# Mutating a minibinder against an AraC family ligand binding domain

The target is an AraC family ligand binding domain-containing protein from Bacteroidota.

Target sequence: MSAKYINKIKEHHLNLYQPDKPQFEILELGNYLKEQGEHATEAHIQSFYQVIWFRSGDGNHTVDFKEYPVSENSIFFISKNQVHYFDKYSDYTGVLINFNESFLIQQDSEIEFFLRCSLFNNPYQQPLCCIQCNMDSILNEYLRQIERELACENNFGKEELLRSYLKSFLIQIQRRRNEFEKKWRTIVFSNK

Starting binder: PPPTFRELFDLLSEIRDAYRRYIARQAPRRPDEELERLAEEARRSLHEAYEMLPRASRGDDRAYQEVYRKLIHARRLVRRLTR

Modelled complex:
Amino acid sequence: MSAKYINKIKEHHLNLYQPDKPQFEILELGNYLKEQGEHATEAHIQSFYQVIWFRSGDGNHTVDFKEYPVSENSIFFISKNQVHYFDKYSDYTGVLINFNESFLIQQDSEIEFFLRCSLFNNPYQQPLCCIQCNMDSILNEYLRQIERELACENNFGKEELLRSYLKSFLIQIQRRRNEFEKKWRTIVFSNK
Amino acid sequence: PPPTFRELFDLLSEIRDAYRRYIARQAPRRPDEELERLAEEARRSLHEAYEMLPRASRGDDRAYQEVYRKLIHARRLVRRLTR
């Protein structure tokens, strides 16, 4: 039995080592999949963090070589160097939020925030799932504001405002995930 | 002296990134059983650190030292994975 360990996982980057170019982007999922083709549906890793919000479509998303079912308003959190890929046969719509660590962490105070944020950083938890983001108007409002700011010309505080909306978005998702886990633990571990 | 939050984050980042790269490099062949055992222990140690992190952030010195100890343990394990 011969073993051939040729691991040519493609690596994606968001303007790596080019600090004068955008370190944050938001993409429409359907257009992304159309443009990337096999680059998105073959196993890959990335040097940036990614939130994948599936708004419509049915299928699977594979993370760490484990398949997860996709339904409306499934949200995935992909950390740096984490292998993932989309299935080939689904007409997904949704949102991709990509950011380098350097975009979010500007000061030591953000370090403590991001260290405590488990969405990307705890490999014991599944990388996925706010299984039910219940059409939350606050999350959609933050996305709308980010999209508006990206579409406008540079104005005072553009990058700082984008960072603030991203941080607010992540905080709200972390809160919802914590609430789900707290309720589940209470139900399962209630003693008489 | 106790580690700073920056030092804890640097430890976490090294551990997380090494673990994720190990997973991503899985070949079609079965992984080494010893390496799989090390990876699972590192993952568990990192999770335990995360469970204590809220108390450490609120100033619980014992929890803070346990977070550091768990991260140091996990780092030693993942460094054996990154060959």

Everything said here about structures and binding comes from computational prediction, not measurement.

## 1. I23L+R29Q+L46Q

The starting binder is the reference. Its I23 touches target D64, L46 touches target P123, and loop residue R29 has no lasting contact. How do these mutations affect binding?

Prediction: The candidate binds much more weakly in the model. L23 and Q46 keep the same partners, but binder R16 loses target Y49. Polar glutamine may suit the proline ring less than leucine does, though its effect is not isolated.

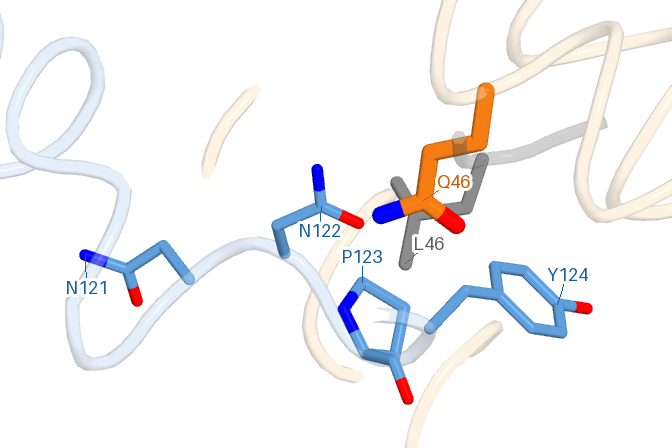
L46Q near target N121 to Y124, with the old side chain gray, the new one orange and target residues blue. Here and below, any dashes link polar atoms that lie close in one sampled model; the description keeps to bonds found in a majority of the models.

## 2. L8Y+R25L+P28A

Binder L8 grazes target L115, while R25 and P28 have no regular partners. What happens when all three change?

Prediction: Computed affinity decreases. Y8 still only grazes L115, and L25 and A28 reach the area of target N7. These peripheral gains apparently fail to offset lost contacts with target Y49, L115 and P123 elsewhere on the first helix.

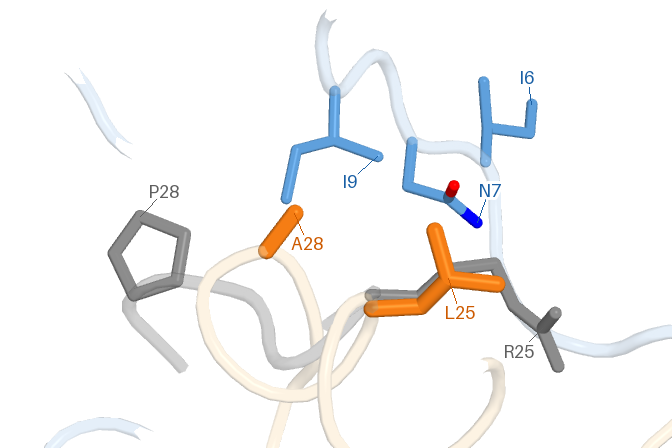
P28A and R25L near target I6, N7 and I9, with the old binder overlaid on the new pose.

## 3. I23A+R25N+R30G

Of these binder residues, only I23 regularly meets the target, at D64. What do smaller side chains do?

Prediction: Predicted affinity falls sharply. None of the new residues holds a contact, the binder shifts, and salt bridges to target D108 and K80 disappear. Glycine may loosen the loop, but the cause is uncertain.

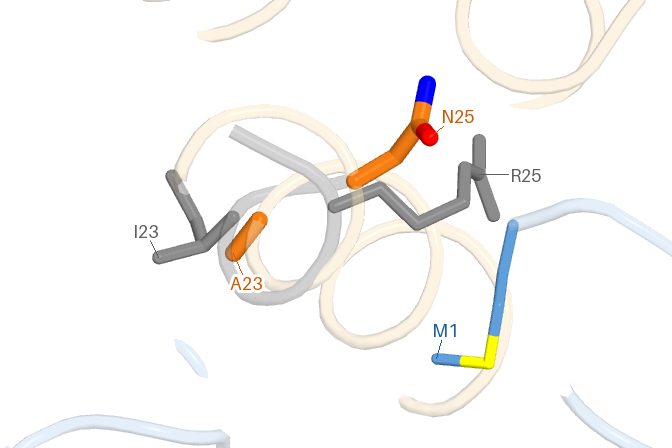
I23A and R25N with target M1, the old binder overlaid on the new pose.

## 4. R29Q+R30M+L46Y

Neither loop arginine engages the target consistently, and L46 rests against target P123. How does this combination fare?

Prediction: It is predicted to be deleterious. Y46 keeps P123 and hydrogen-bonds to the backbone of target N121, but binder Y19 and R20 lose P123. The larger ring may crowd its neighbors.

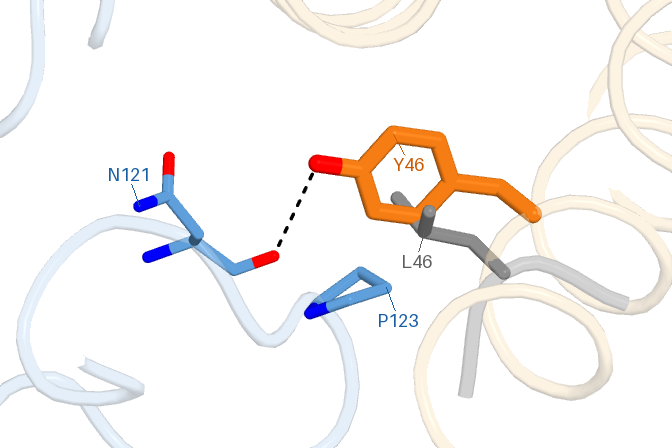
L46Y beside target N121 and P123.

## 5. F5Y+R29V+H47F

Binder F5 lies against target E112 and L115, H47 hydrogen-bonds to target N122 and touches Y124, and R29 is unengaged. Do the replacements tighten or loosen binding?

Prediction: The candidate is expected to bind far more weakly. Y5 only brushes target I111 and L115, suggesting that a hydroxyl fits this nonpolar patch poorly. F47 stays against N122 and Y124 but cannot supply the hydrogen bond.

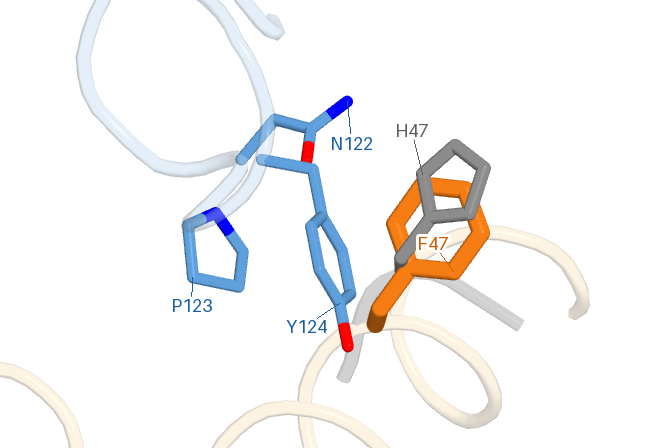
H47F beside target N122, P123 and Y124.

## 6. R25S+R43Q+H47Y

On the second helix, R43 contacts target P123 and Y124, and H47 contacts N122 and Y124. R25 has no stable partner. What is the net effect?

Prediction: Modelled affinity decreases greatly. S25 reaches target Y5 and Q43 keeps Y124, but Y47 barely meets target N122 and R185. A larger ring has again replaced histidine at the cost of its hydrogen bond, a plausible contributor.

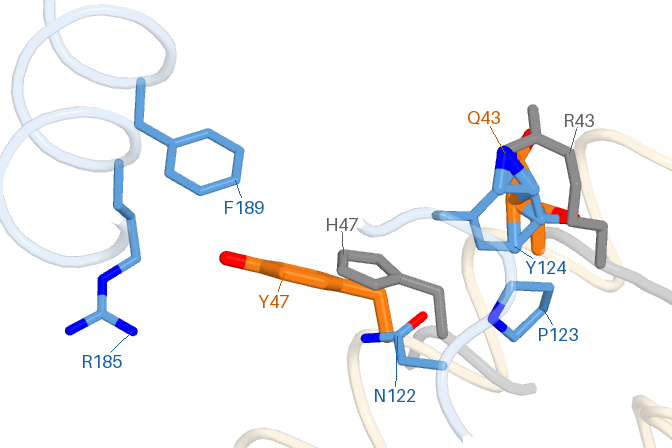
H47Y and R43Q near target N122, P123, Y124 and R185.

## 7. F5S+A24L+R29K

Binder F5 covers target E112 and L115, A24 touches target V83, and R29 makes no firm contact. What comes of shrinking position 5 while enlarging position 24?

Prediction: These mutations are predicted to be strongly deleterious. L24 adds target I9, and S5 hydrogen-bonds to E112 but leaves L115. Salt bridges to target D108 and K80 also go. An exposed hydrogen bond probably cannot replace aromatic packing.

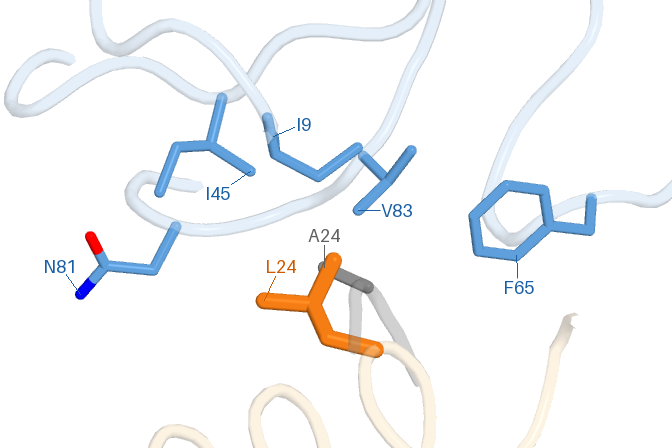
A24L among target I9, I45, F65, N81 and V83.

## 8. F9V+R21A+L53Y

Binder F9 nestles among target E101, I105, I111, F114 and L115. R21 pairs with target E11 and hydrogen-bonds to N81, while L53 touches target L115 and R116. How does binding respond?

Prediction: Predicted binding is much weaker, and the binder cannot be placed reliably. Valine is probably too small for the hydrophobic site of F9, although either accompanying mutation could contribute.

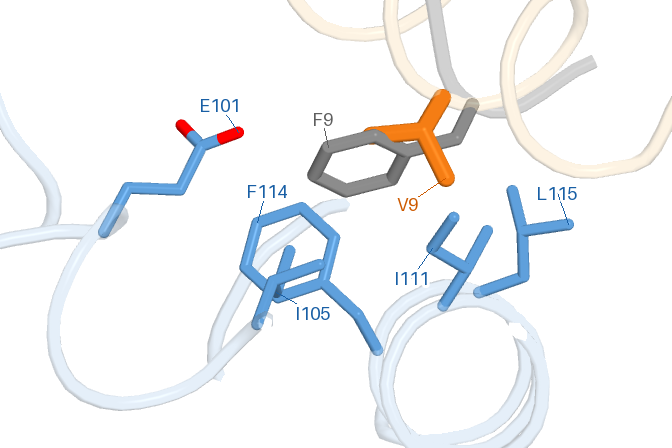
F9V with target E101, I105, I111, F114 and L115.

## 9. F5V+R20M+I23A

Binder R20 forms a salt bridge with target D64 and touches N81, Q82 and P123. I23 also meets D64, and F5 meets target E112 and L115. What do these nonpolar replacements do?

Prediction: Computed affinity drops steeply, with no trustworthy arrangement of the complex. Losing the F5 ring is one possible cause, but there are no dependable contacts to confirm it.

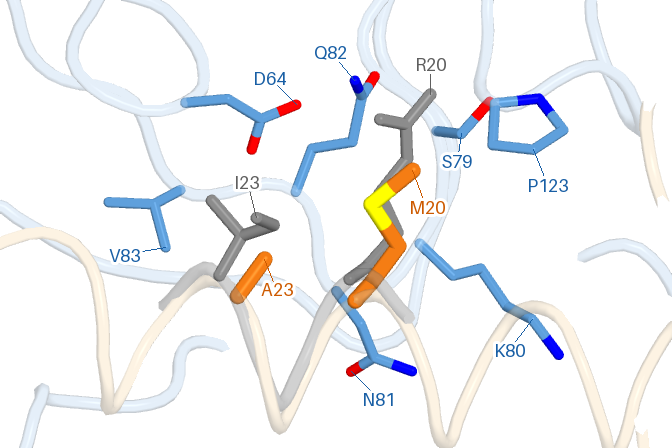
R20M and I23A near target D64, N81, Q82 and P123.

## 10. R16Q+A24S+R43I

Binder R16 hydrogen-bonds to target Y49 and N121, close to the similarly charged K80. A24 touches target V83, and R43 touches P123 and Y124. What follows from removing both positive charges?

Prediction: The candidate is predicted to bind much more weakly. I43 keeps its partners and S24 grazes V83. Q16 bonds to the N121 backbone but loses Y49, and salt bridges to target K80 and D64 vanish. Arginine's reach may matter more than the nearby repulsion.

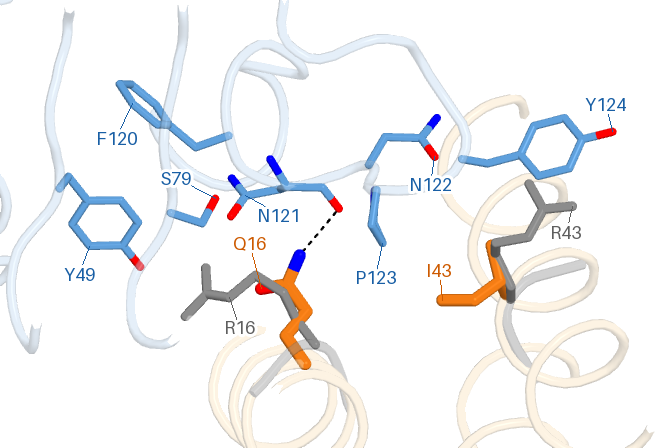
R16Q and R43I near target Y49, N121, P123 and Y124.

## 11. R20S+R43Q+P54V

Binder R20 pairs with target D64 and touches N81, Q82 and P123. R43 lies along target P123 and Y124, while P54 has no persistent contact. Which way does affinity move?

Prediction: Predicted affinity increases, and this candidate becomes the reference. S20 keeps only N81, so the D64 salt bridge appears dispensable. Q43 hydrogen-bonds to the P123 backbone, and V54 reaches target L115. Valine plausibly adds hydrophobic packing and relieves a proline's strain on the helix. Q43 also appeared in the weaker candidate 6, so it guarantees nothing alone.

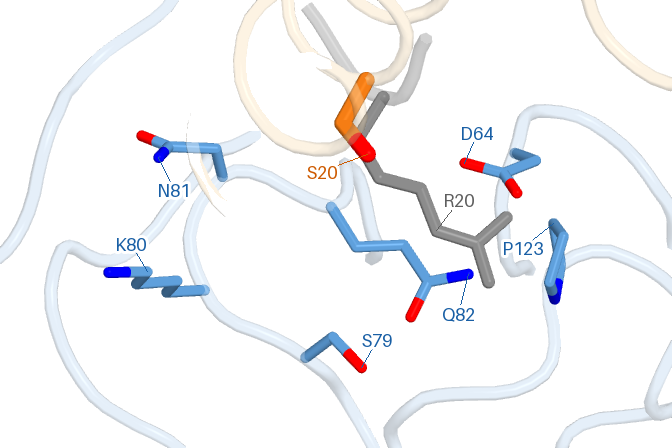
R20S near target D64, N81, Q82 and P123.

## 12. R29Y+Q43W+Y50I

In the new reference, R29 grazes target K4, and Q43 meets target P123 and Y124. Y50 hydrogen-bonds to the backbone of target L115 and spans N121 to P123. How do the mutations compare?

Prediction: They are predicted to be highly deleterious. Y29 reaches target Y5, but the binder moves, W43 retains only Y124, and I50 only N121. Losing the backbone hydrogen bonds from positions 43 and 50 probably unsettles the second helix.

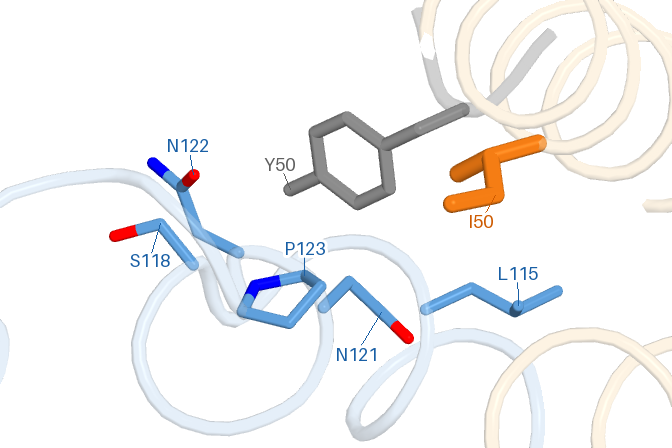
Y50I near target L115, S118, N121, N122 and P123.

## 13. L12W+S13L+I23R

Binder L12 lightly touches target L115, S13 skims target K80 and E101, and I23 contacts D64. What do larger side chains do here?

Prediction: The candidate is predicted to bind more tightly and becomes the reference. W12 settles against target F114, L115 and N121. L13 only brushes target Y49 and E101, and R23 brushes F65. Tryptophan filling space beside the hydrophobic patch is the likeliest explanation, though it is not tested alone.

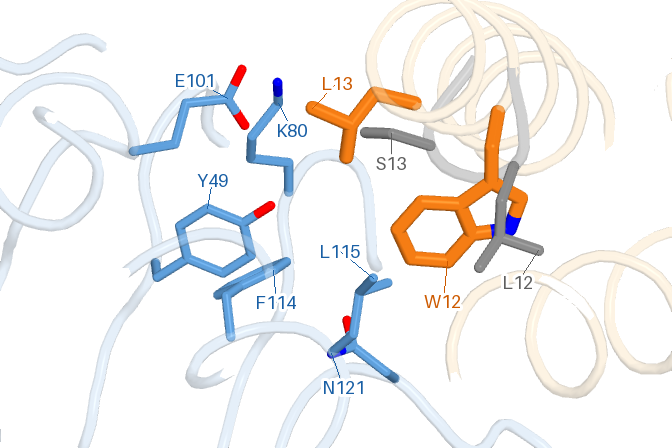
L12W and S13L near target Y49, K80, E101, F114, L115 and N121.

## 14. R6E+R25A+S57N

Binder R6 forms a salt bridge with target D108 and touches I111. R25 now pairs with target E11 and touches I6, while S57 meets target E112. What do these changes in charge bring?

Prediction: A large decrease in affinity is predicted, and the binder's position becomes uncertain. E6 would likely repel D108, and A25 cannot pair with E11.

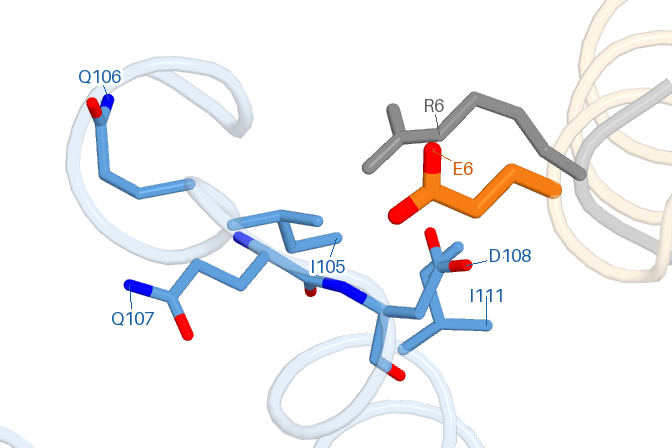
R6E near target D108 and I111, with the variant overlaid on the earlier pose.

## 15. R21G+R23G+L53A

Binder R21 bonds to target E11 and N81, R23 skims target F65, and L53 rests on L115. What does trimming all three do?

Prediction: Binding is modelled as weaker. G21 loses the polar bonds, and A53 only grazes L115. Two glycines may also destabilize the first helix.

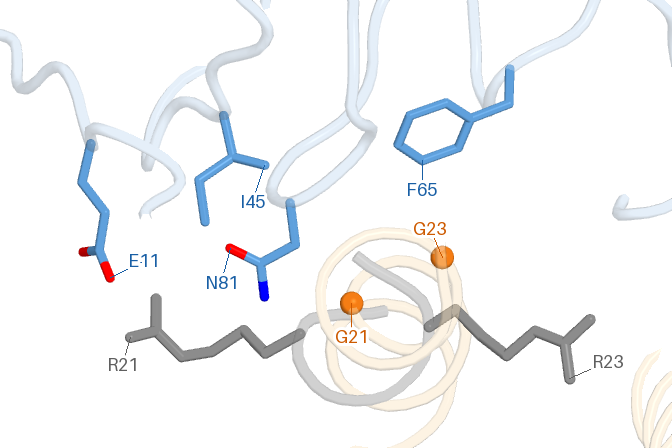
R21G and R23G near target E11, I45, F65 and N81.

## 16. R21Y+R44Q+R58Q

Binder R21 engages target E11 and N81, the R44 backbone bonds to target Y124, and R58 lies against the positively charged target R116. What happens without these arginines?

Prediction: The mutations are predicted to be roughly neutral, and the reference stays. Y21 hydrogen-bonds to E11 and touches target I45 and N81, perhaps compensating for the salt bridge. Q44 adds a hydrogen bond to Y124, and Q58 touches R116 without repulsion, yet no net gain results.

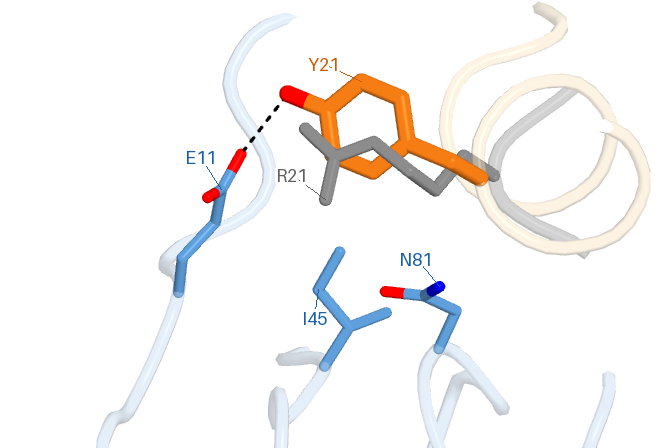
R21Y beside target E11, I45 and N81.

## 17. F5N+L13I+A27V

Binder F5 now contacts target I111 and L115, L13 brushes Y49 and E101, and loop residue A27 touches target F65. How does this candidate compare?

Prediction: Expected affinity decreases substantially. V27 keeps F65 and I13 remains marginal, but N5 makes only glancing contacts. The binder shifts, and Y50 loses its bond to the L115 backbone. A small polar side chain probably covers this patch poorly.

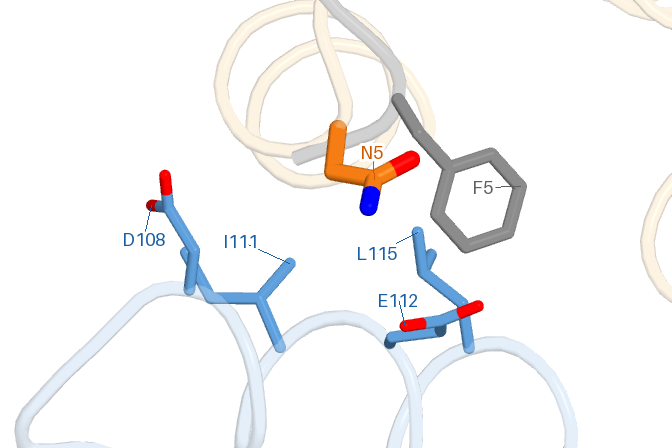
F5N near target D108, I111, E112 and L115, with the old binder overlaid on the new pose.

## 18. F9Y+R21N+Y50S

Binder F9 sits against target I105, I111, F114 and L115. R21 bonds to target E11 and N81, and Y50 engages L115 and N121. What do these polar replacements do?

Prediction: The candidate is predicted to bind more weakly. Y9 gains a hydrogen bond to target E101 but loses I105. N21 and S50 keep only faint contacts, probably being too short to replace the original bonds.

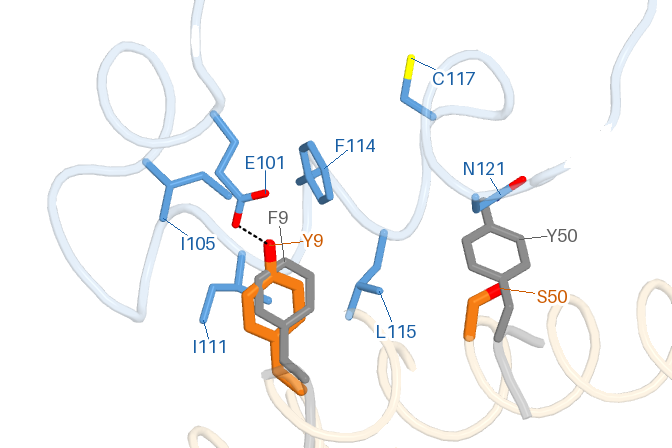
F9Y and Y50S near target E101, I105, I111, F114, L115 and N121.

## What the target wants

Candidate 13 is the best design, carrying L12W+S13L+R20S+I23R+R43Q+P54V. It is predicted to bind much more tightly than the starting binder, with a confidently modelled interface.

Final binder: PPPTFRELFDLWLEIRDAYSRYRARQAPRRPDEELERLAEEAQRSLHEAYEMLVRASRGDDRAYQEVYRKLIHARRLVRRLTR

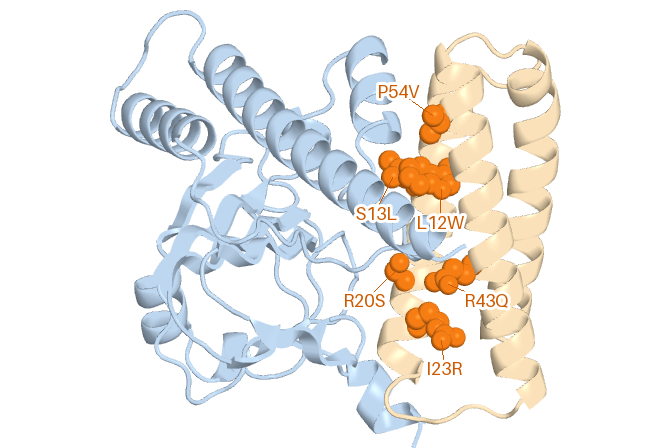
The final complex, with the target pale blue, the binder pale orange and mutated side chains as orange spheres.

Because mutations come in groups, preferences at single positions are inferences. The predictions favor covering target I105, I111, F114 and L115 with binder aromatics F5, F9 and W12, supported by nonpolar L53 and V54. Binder Y50 adds both bulk and a hydrogen bond to the L115 backbone.

Around that core, they favor long polar side chains: binder R6 for target D108, R16 for Y49 and N121, D17 for K80, and R21 and R25 for E11. Tyrosine appears tolerated at 21, and a small serine at 20. Binder Q43 and H47 suit the target loop from N122 to Y124.

The predictions disfavor smaller or more polar residues at binder positions 5 and 9, short replacements at 16, 21 and 50, larger rings at 47, negative charge facing target D108, and glycines in the first helix. New contacts at the rim do not appear to repay a disturbed core.